The target is methylated-DNA--[protein]-cysteine S-methyltransferase.

Target sequence: MNFYQTVYALARQIPRGRVATYGQLALLAGSPRASRVVGGAMRRCPAGAGVPCHRVVGREGRLAPEGTFGPLDEQRLLLEAEGIEITPDRRVDLQKYRWDGTLKTE

Starting nanobody, numbered sequentially rather than by an antibody scheme: DVQLVESGGGLVQPGGSLRLSCAASGFISSLLAMGWFRQAPGKEREFIGAIVVKTGKPFYAVSEKGRFTISRDNSKNTLYLQMNSLRPEDTAVYYCAATFDGDYGYEYFNYWGQGTLVTVSS

A model of the two together, with the target as the first chain:
């Protein structure tokens, strides 16, 4: 499985109502310094494949720029629909919402 | 400040087992996670896994499941790495690291031990 496929598989493990950071996914994927590459994978998230790339946020909980997930602020809208509070400066409180990184067995 | 001291490295034969320890001292009451990394000669440092201090719940890089187990003794503030079925490619310097930051990204592990060498060779 290539690095992008590994990152998307990890993103599928993020529960509804939780977020992970680019750095957290890079760690779990085994490439701790690859957070920028994780960001690239999120920008290229395959449409219609059911990967919850909107649950991945940047440093200090910052959402991706508007337009990354569509012509509206879709990341904010999707996270809010999951019950996640977004600050006016487009951040998620990582103390409250960060995924613990525990992989589900199935 | 936080001090981390690894121990338990050494020479071990392929197929063998080894337990590494990391003693934490200093201002440790607010640590969020402690973890293990390793760096083989000529390679980038890689993540093995970590433990969430408050819950005792470990998480691992996807590639490390099955042979390595992370645990922590809360009474001694000591992190362990149990390594089983060791192979020559496990030869590396093993580092203990800690973070106070909920991001869990590599750049937020700001406290590091000096490392302990594990050599797996016949």
């Amino acid at each position: 499985m290539n690095f992008y496929q590994t990152v998307y598989a990890l993103a599928r493990q993020i529960p509804r109502g939780r977020v992970a950071t680019y750095g957290q996914l890079a760690l779990l994927a085994g490439s701790p310094r690859a957070s920028r590459v994780v960001g690239g994978a999120m920008r290229r998230c395959p449409a219609g494949a059911g990967v919850p790339c909107h649950r991945v946020v940047g440093r200090e909980g910052r959402l991706a720029p508007e337009g990354t997930f569509g012509p509206l602020d879709e990341q904010r809208l999707l996270l809010e629909a999951e019950g996640i509070e977004i600050t006016p400066d487009r951040r998620v409180d990582l103390q409250k919402y960060r995924w613990d990184g525990t992989l589900k067995t199935e | 400040d936080v001090q981390l001291v690894e121990s338990g490295g050494g020479l071990v034969q392929p197929g063998g087992s080894l337990r590494l320890s990391c003693a934490a001292s200093g201002f440790i009451s607010s640590l969020l996670a402690m973890g293990w990394f390793r760096q083989a000669p000529g390679k980038e440092r890689e993540f093995i896994g970590a433990i969430v201090v408050k819950t005792g719940k470990p998480f691992y890089a996807v590639s490390e499941k099955g042979r390595f187990t992370i645990s922590r003794d809360n009474s001694k503030n000591t992190l362990y790495l149990q390594m089983n079925s060791l192979r020559p490619e496990d030869t590396a310097v093993y580092y203990c690291a800690a973070t106070f930051d909920g991001d869990y990204g590599y750049e937020y592990f700001n406290y590091w031990g000096q490392g302990t060498l594990v050599t797996v060779s016949s």

All structures and effects on binding described here are computed predictions, not measurements.

The first design carries Y104→N + Y106→N in the binder's CDR3 loop. In the starting complex, Y104 lies against target R98 and hydrogen-bonds to it, while Y106 rests on target P32 and R33 and hydrogen-bonds to the latter. The pair of mutations is predicted to weaken binding and is not kept. No reliable binding geometry emerges. Asparagine can form hydrogen bonds but probably cannot replace the reach and flat surface of tyrosine, although the two positions cannot be judged separately here.

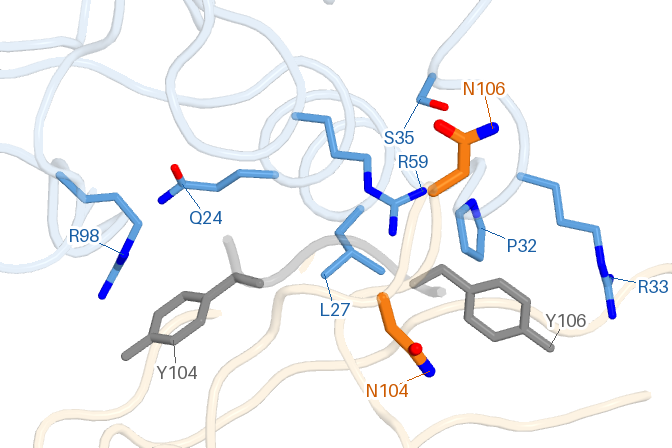
Y104→N + Y106→N laid onto the earlier pose, with old side chains in gray, new ones in orange and target residues, including P32, R33 and R98, in blue. Here and below, any dashes link polar atoms that lie close in one sampled model; only those that persist from model to model count as bonds in the text.

V52→N, also made in the starting nanobody, changes a CDR2 valine that has no steady contact with the target. The modelled interaction gets much stronger, and this becomes the best design so far. N52 makes no lasting contact either. Elsewhere, binder F109 now meets target L27, while binder Y108 stops packing against target R59. These shifts do not readily explain so large a gain, which may come from an indirect effect on loop shape.

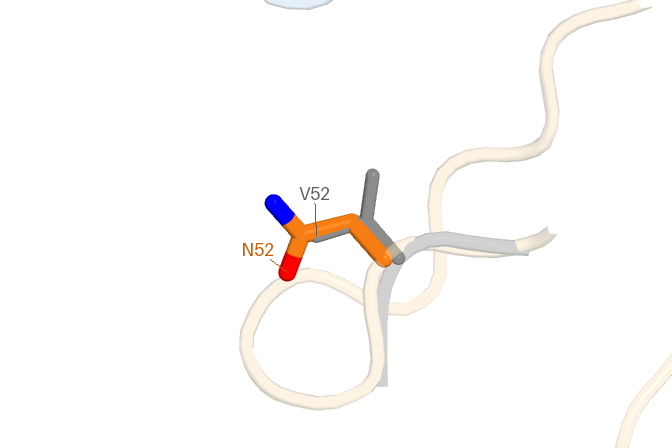
V52→N, with no target residue near enough to be drawn.

With N52 in place, Y104→S replaces the binder tyrosine that now lies against target Q24 and R98 and hydrogen-bonds to R98. This design scores far below the best so far and is set aside. It cannot be placed on the target with confidence. Serine retains a hydroxyl group but holds it close to the backbone, so it presumably cannot span the distance covered by the ring.

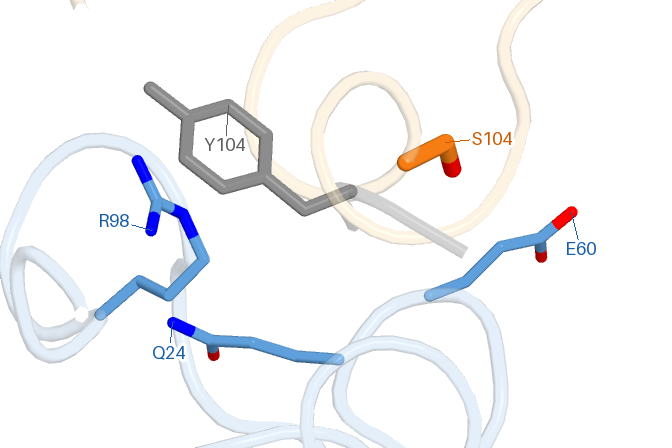
Y104→S superimposed on the earlier pose, beside target Q24, E60 and R98.

Y104→W puts a larger ring in place of the same tyrosine, next to target Q24 and R98. The mutation is expected to reduce affinity, so tyrosine stays. Tryptophan touches target R98 and D100, but lacks the Q24 contact and the hydrogen bond. Binder K57 also loses its packing against target T102, as does binder F109 against target L27. An aromatic surface seems to do only part of the job, with the size and hydroxyl group of tyrosine likely supplying the rest.

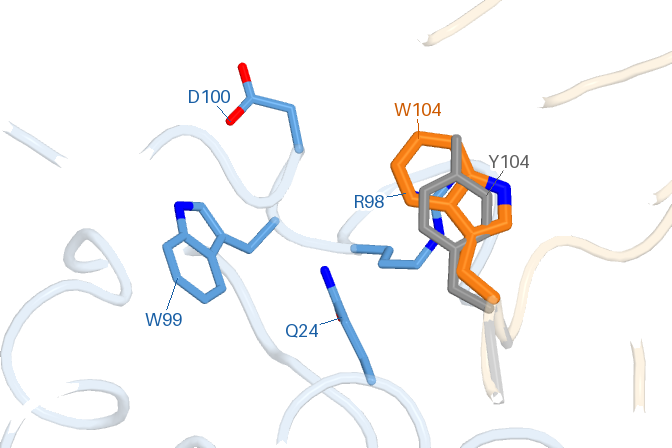
Y104→W with target Q24, R98, W99 and D100.

G102→S adds a side chain to a CDR3 glycine whose backbone hydrogen-bonds to target R98. The change is predicted to strengthen binding, and S102 joins N52 in the best design so far. Serine preserves the backbone bond and also nestles against target L94 and Q95. The likely benefit is that it fills space beside this helical part of the target that glycine leaves empty.

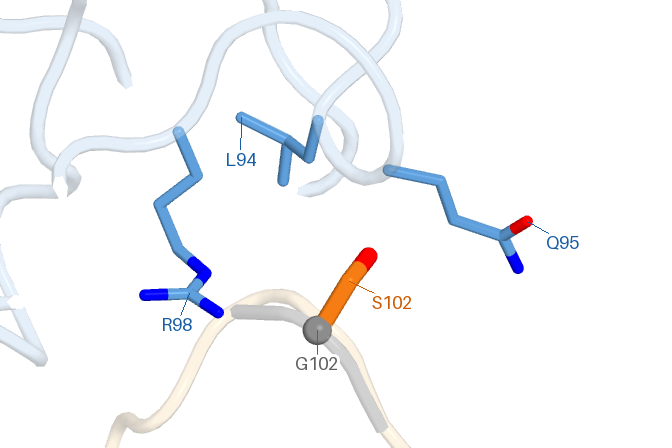
G102→S beside target L94, Q95 and R98.

Y104→G removes the binder side chain that packs against target Q24 and R98. The modelled interaction becomes much weaker, and the mutation is dropped. Glycine only grazes target G23, Q24, L27 and R98. The loop thus remains near the same surface, but has no ring to cover it and no hydroxyl to offer. Added backbone flexibility may contribute to the cost.

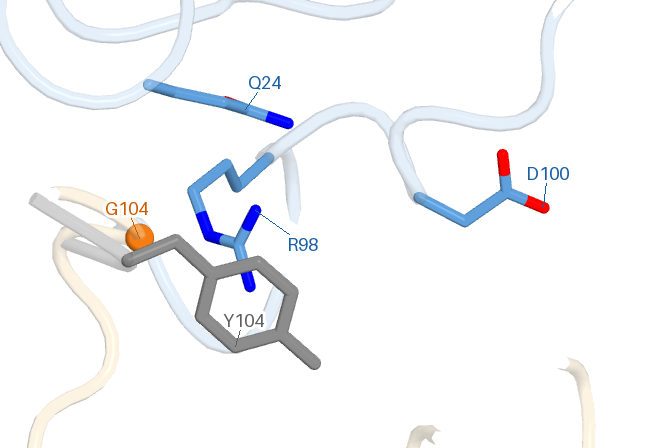
Y104→G with target Q24, R98 and D100.

The next design combines I28→T + Y106→F. Binder I28, in CDR1, has no persistent target contact, whereas binder Y106 sits against target P32 and R33. Together the mutations are predicted to be very damaging, and neither is retained. The model does not settle on a trustworthy complex. Loss of the tyrosine hydroxyl near an arginine could matter, but so could a change in CDR1 conformation, and this design does not distinguish between them.

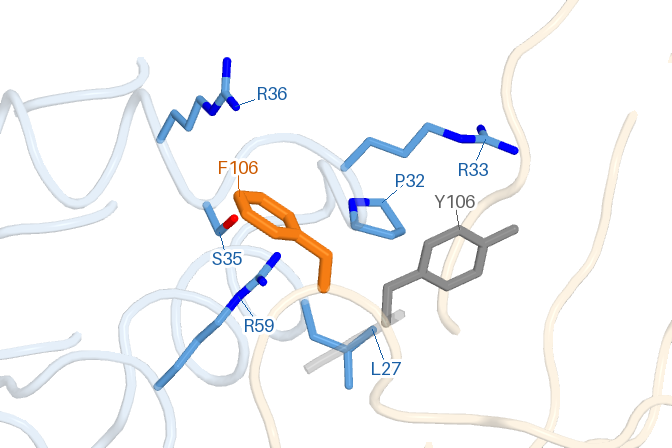
Y106→F laid onto the earlier pose, near target residues including L27, P32 and R33.

Y104→E + G105→Q alters adjacent CDR3 residues: the tyrosine that contacts target Q24 and R98, and a glycine that just brushes target G23 and Q24. Affinity is expected to fall sharply, so the best design so far is unchanged. The variant's position on the target is uncertain. Glutamate might seem a natural partner for R98, but it gives up the ring, and glutamine may crowd a spot where the loop passes close to the target. Either or both could be responsible.

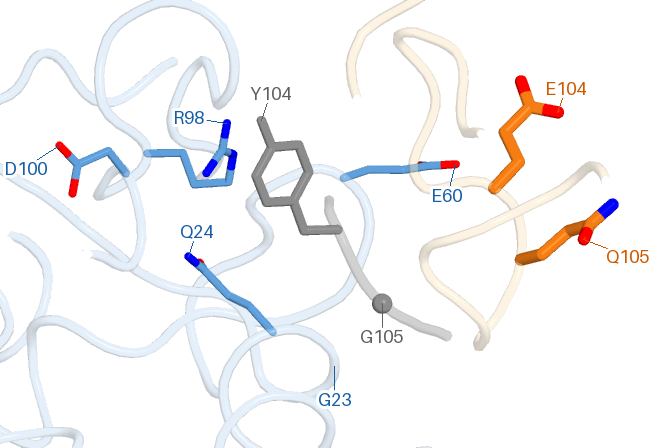
Y104→E + G105→Q overlaid on the earlier pose, with target G23, Q24, E60, R98 and D100.

D103→E lengthens a CDR3 side chain by one methylene group. The original aspartate packs against target T21 and hydrogen-bonds to it through both side chain and backbone. This mutation is predicted to weaken binding greatly and is rejected. Glutamate keeps the backbone bond to T21, but otherwise touches target R59 and L94 and bonds to the backbone of target E60. Binder Y104 loses target Q24, and binder F109 loses target L27. Since the charge is unchanged, the likely fault is length: glutamate appears to overshoot T21 and displace the loop.

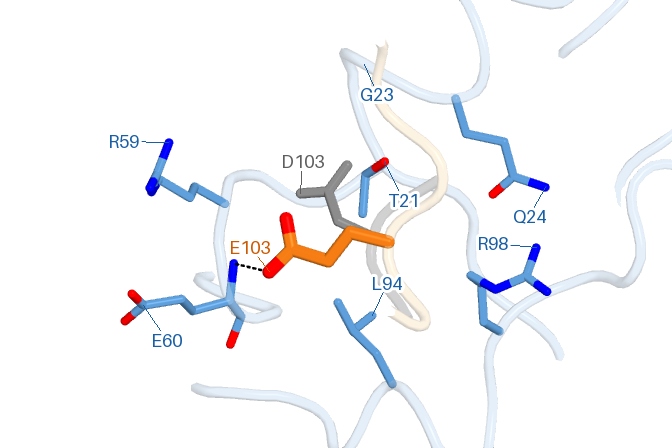
D103→E among target residues including T21, R59, E60 and L94.

Y104→R places a positive charge where the binder's tyrosine meets target Q24 and R98. The design scores far below the best so far and is discarded. R104 ends up close to target R59, which carries the same charge. Binder S102 loses its contacts with target L94, Q95 and R98. New contacts form, from binder V62, D103 and E107 to target L10, R98 and T21 respectively, but evidently do not compensate. Repulsion in this arginine-rich region probably compounds the loss of the ring.

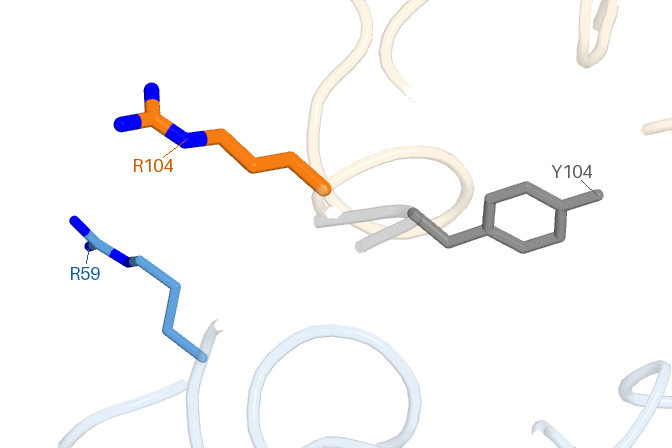
Y104→R near target R59, with the old binder laid onto the new pose.

N52→R + N110→S changes two binder asparagines, in CDR2 and CDR3, neither of which touches the target consistently. The modelled interaction gets weaker, and both asparagines are kept. R52 reaches target D100, S110 makes no steady contact, and binder S102 loses its packing against target Q95. An added contact therefore need not mean a better design. Arginine may undo an indirect benefit of N52, though the mutation at 110 could also contribute.

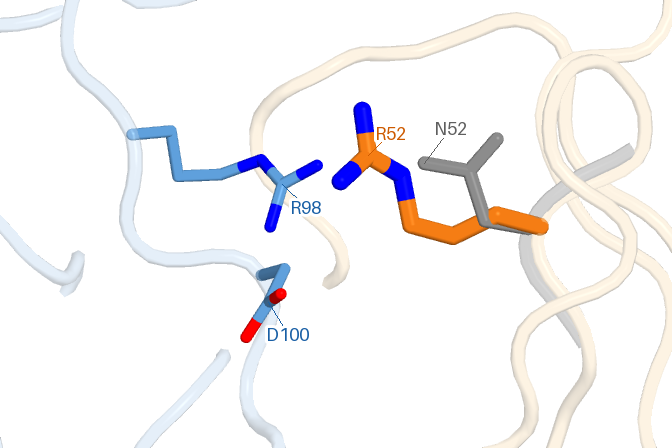
N52→R with target R98 and D100.

Y104→D substitutes a short acidic side chain for the binder ring that lies on target Q24 and R98. It is predicted to be highly damaging and is not carried forward. No dependable pose is found, so the new contacts are unknown. A charge complementary to R98 apparently cannot replace the packing and hydrogen bonding of tyrosine, a reading consistent with the other substitutions at this position.

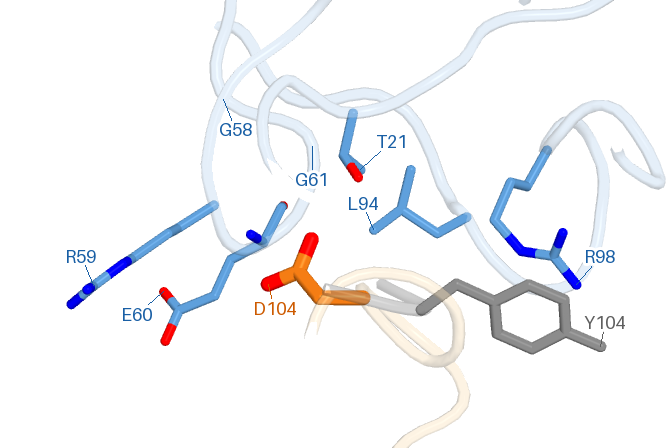
Y104→D placed on the earlier pose, among target residues including T21, R59, E60 and R98.

D103→Y exchanges the binder aspartate that hydrogen-bonds to target T21 for an aromatic residue. The mutation is expected to reduce affinity severely, and aspartate stays. The prediction yields no convincing arrangement of the two proteins. Taken with the glutamate result, this suggests that the space beside T21 suits a short polar side chain, although losing the negative charge may also matter here.

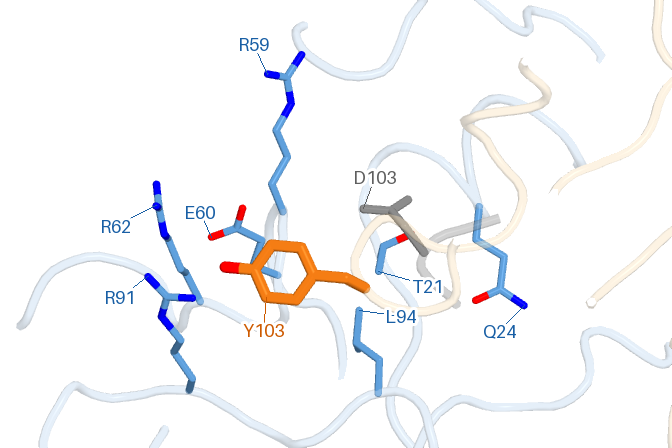
D103→Y superimposed on the earlier pose, near target residues including T21, Q24, R59 and E60.

E107→W replaces a CDR3 glutamate that forms a salt bridge with target R59. Predicted binding is much weaker, so the glutamate is retained. How the variant would sit on the target is unresolved. Tryptophan can stack against arginine, but here the charge pairing is probably more useful, and the bulky ring may also be hard for the loop to accommodate.

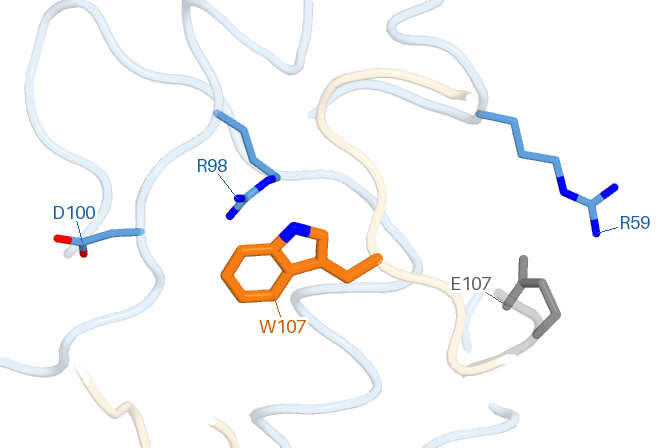
E107→W laid onto the earlier pose, with target R59, R98 and D100.

S102→D introduces a charge at the binder serine that touches target L94 and Q95 and bonds through its backbone to target R98. The mutation is predicted to be tolerated, with essentially no change in binding, and the best design so far keeps serine. Aspartate holds on to L94 and the R98 bond, lets go of Q95, and hydrogen-bonds to the backbone of target E60. Binder D101 gains a salt bridge to target R59, and binder F59 and V62 pick up target L28 and L10, respectively. Against this, binder D103 loses its packing and side-chain bond with target T21, and binder Y104 loses its bond to R98. The gains and losses appear to cancel.

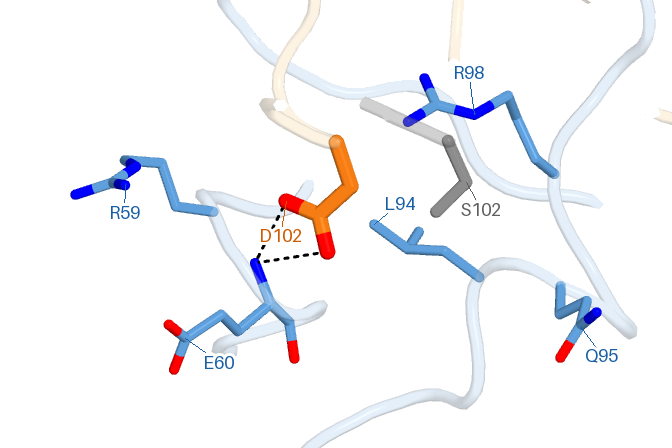
S102→D with target R59, E60, L94, Q95 and R98.

D101→S removes a negative charge from a CDR3 position with no steady target contact in the best design so far. The variant scores above that design, and S101 is carried forward with N52 and S102. Serine itself does not engage the target consistently. However, binder D103 gains a hydrogen bond to the backbone of target E60, binder Y108 also bonds to E60, and binder V62 packs against target L28. The effect is probably indirect: a less acidic loop may settle more easily beside the acidic E60.

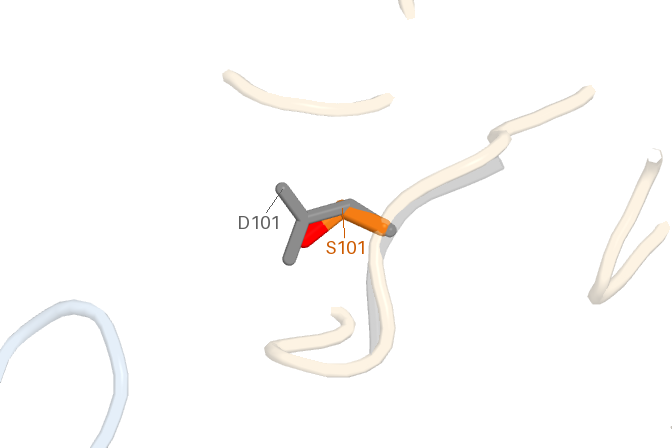
D101→S, with no target residue close enough to appear.

F100→R + S102→E changes two CDR3 residues. F100 has no regular partner on the target, while S102 contacts target L94 and Q95 and makes its backbone bond to target R98. The combination is expected to enhance affinity, and both mutations are kept. E102 preserves those interactions and adds a salt bridge to R98. R100 makes no steady contact, and binder V62 loses its packing against target L28. The salt bridge is a plausible source of the gain, since glutamate reaches a charge partner that aspartate at this position does not. Neither mutation is tested alone, however, so the credit belongs to the pair.

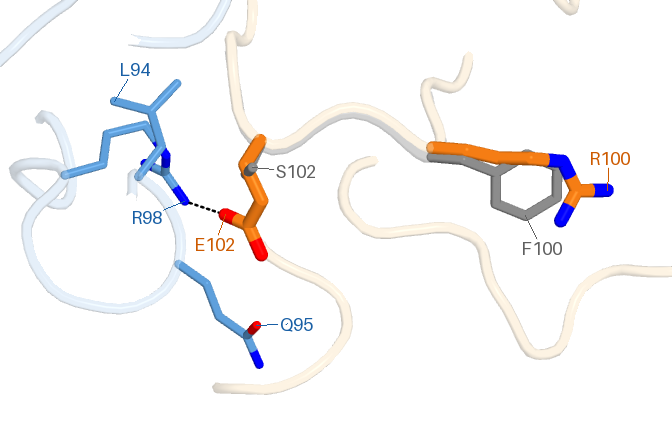
F100→R + S102→E with target L94, Q95 and R98.

The best design overall carries V52→N + F100→R + D101→S + G102→E. It is predicted to bind far more strongly than the starting nanobody, and its interface is modelled with confidence.

Its sequence is: DVQLVESGGGLVQPGGSLRLSCAASGFISSLLAMGWFRQAPGKEREFIGAINVKTGKPFYAVSEKGRFTISRDNSKNTLYLQMNSLRPEDTAVYYCAATRSEDYGYEYFNYWGQGTLVTVSS

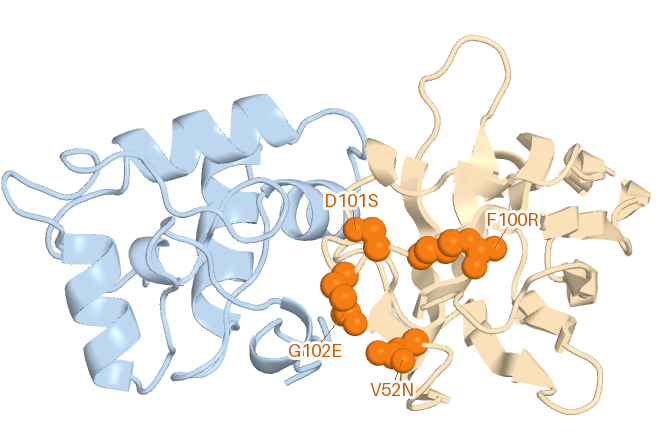
The whole final complex, with the target in pale blue, the binder in pale orange and side chains that differ from the start as orange spheres.

The predictions favor a binder whose CDR3 fits closely around target T21, Q24, R59 and R98. Binder position 104 is best served by tyrosine, which both packs against R98 and hydrogen-bonds to it. Position 103 favors a short aspartate bonded to T21, and position 107 a glutamate paired with R59. Position 102 benefits from a side chain that reaches target L94 and Q95 while preserving the backbone bond to R98. Serine does this, and glutamate, accompanied by R100, scores higher still. Away from direct contact, asparagine at 52 and serine at 101 are preferred, perhaps for their effects on loop shape.

The rest of the modelled interface is largely aromatic or hydrophobic. Binder F37, F47 and F109 gather around target L27, binder Y106 covers target P32 and R33, and binder F59 lies on target G101. Binder V62 sits among target L10, A29 and L103, with a backbone bond to target L28. Polar links join binder K57 to target D100 and binder Y108 to target R59 and E60. None of these binder residues is mutated on its own, so their importance is inferred mainly from the structures.

The changes to avoid, according to the predictions, are small, charged or oversized replacements for Y104, longer or bulkier side chains at 103, and a large neutral ring in place of E107. Acidic residues suit this arginine-rich surface only where their length and position let them reach a partner without disturbing the packing around them.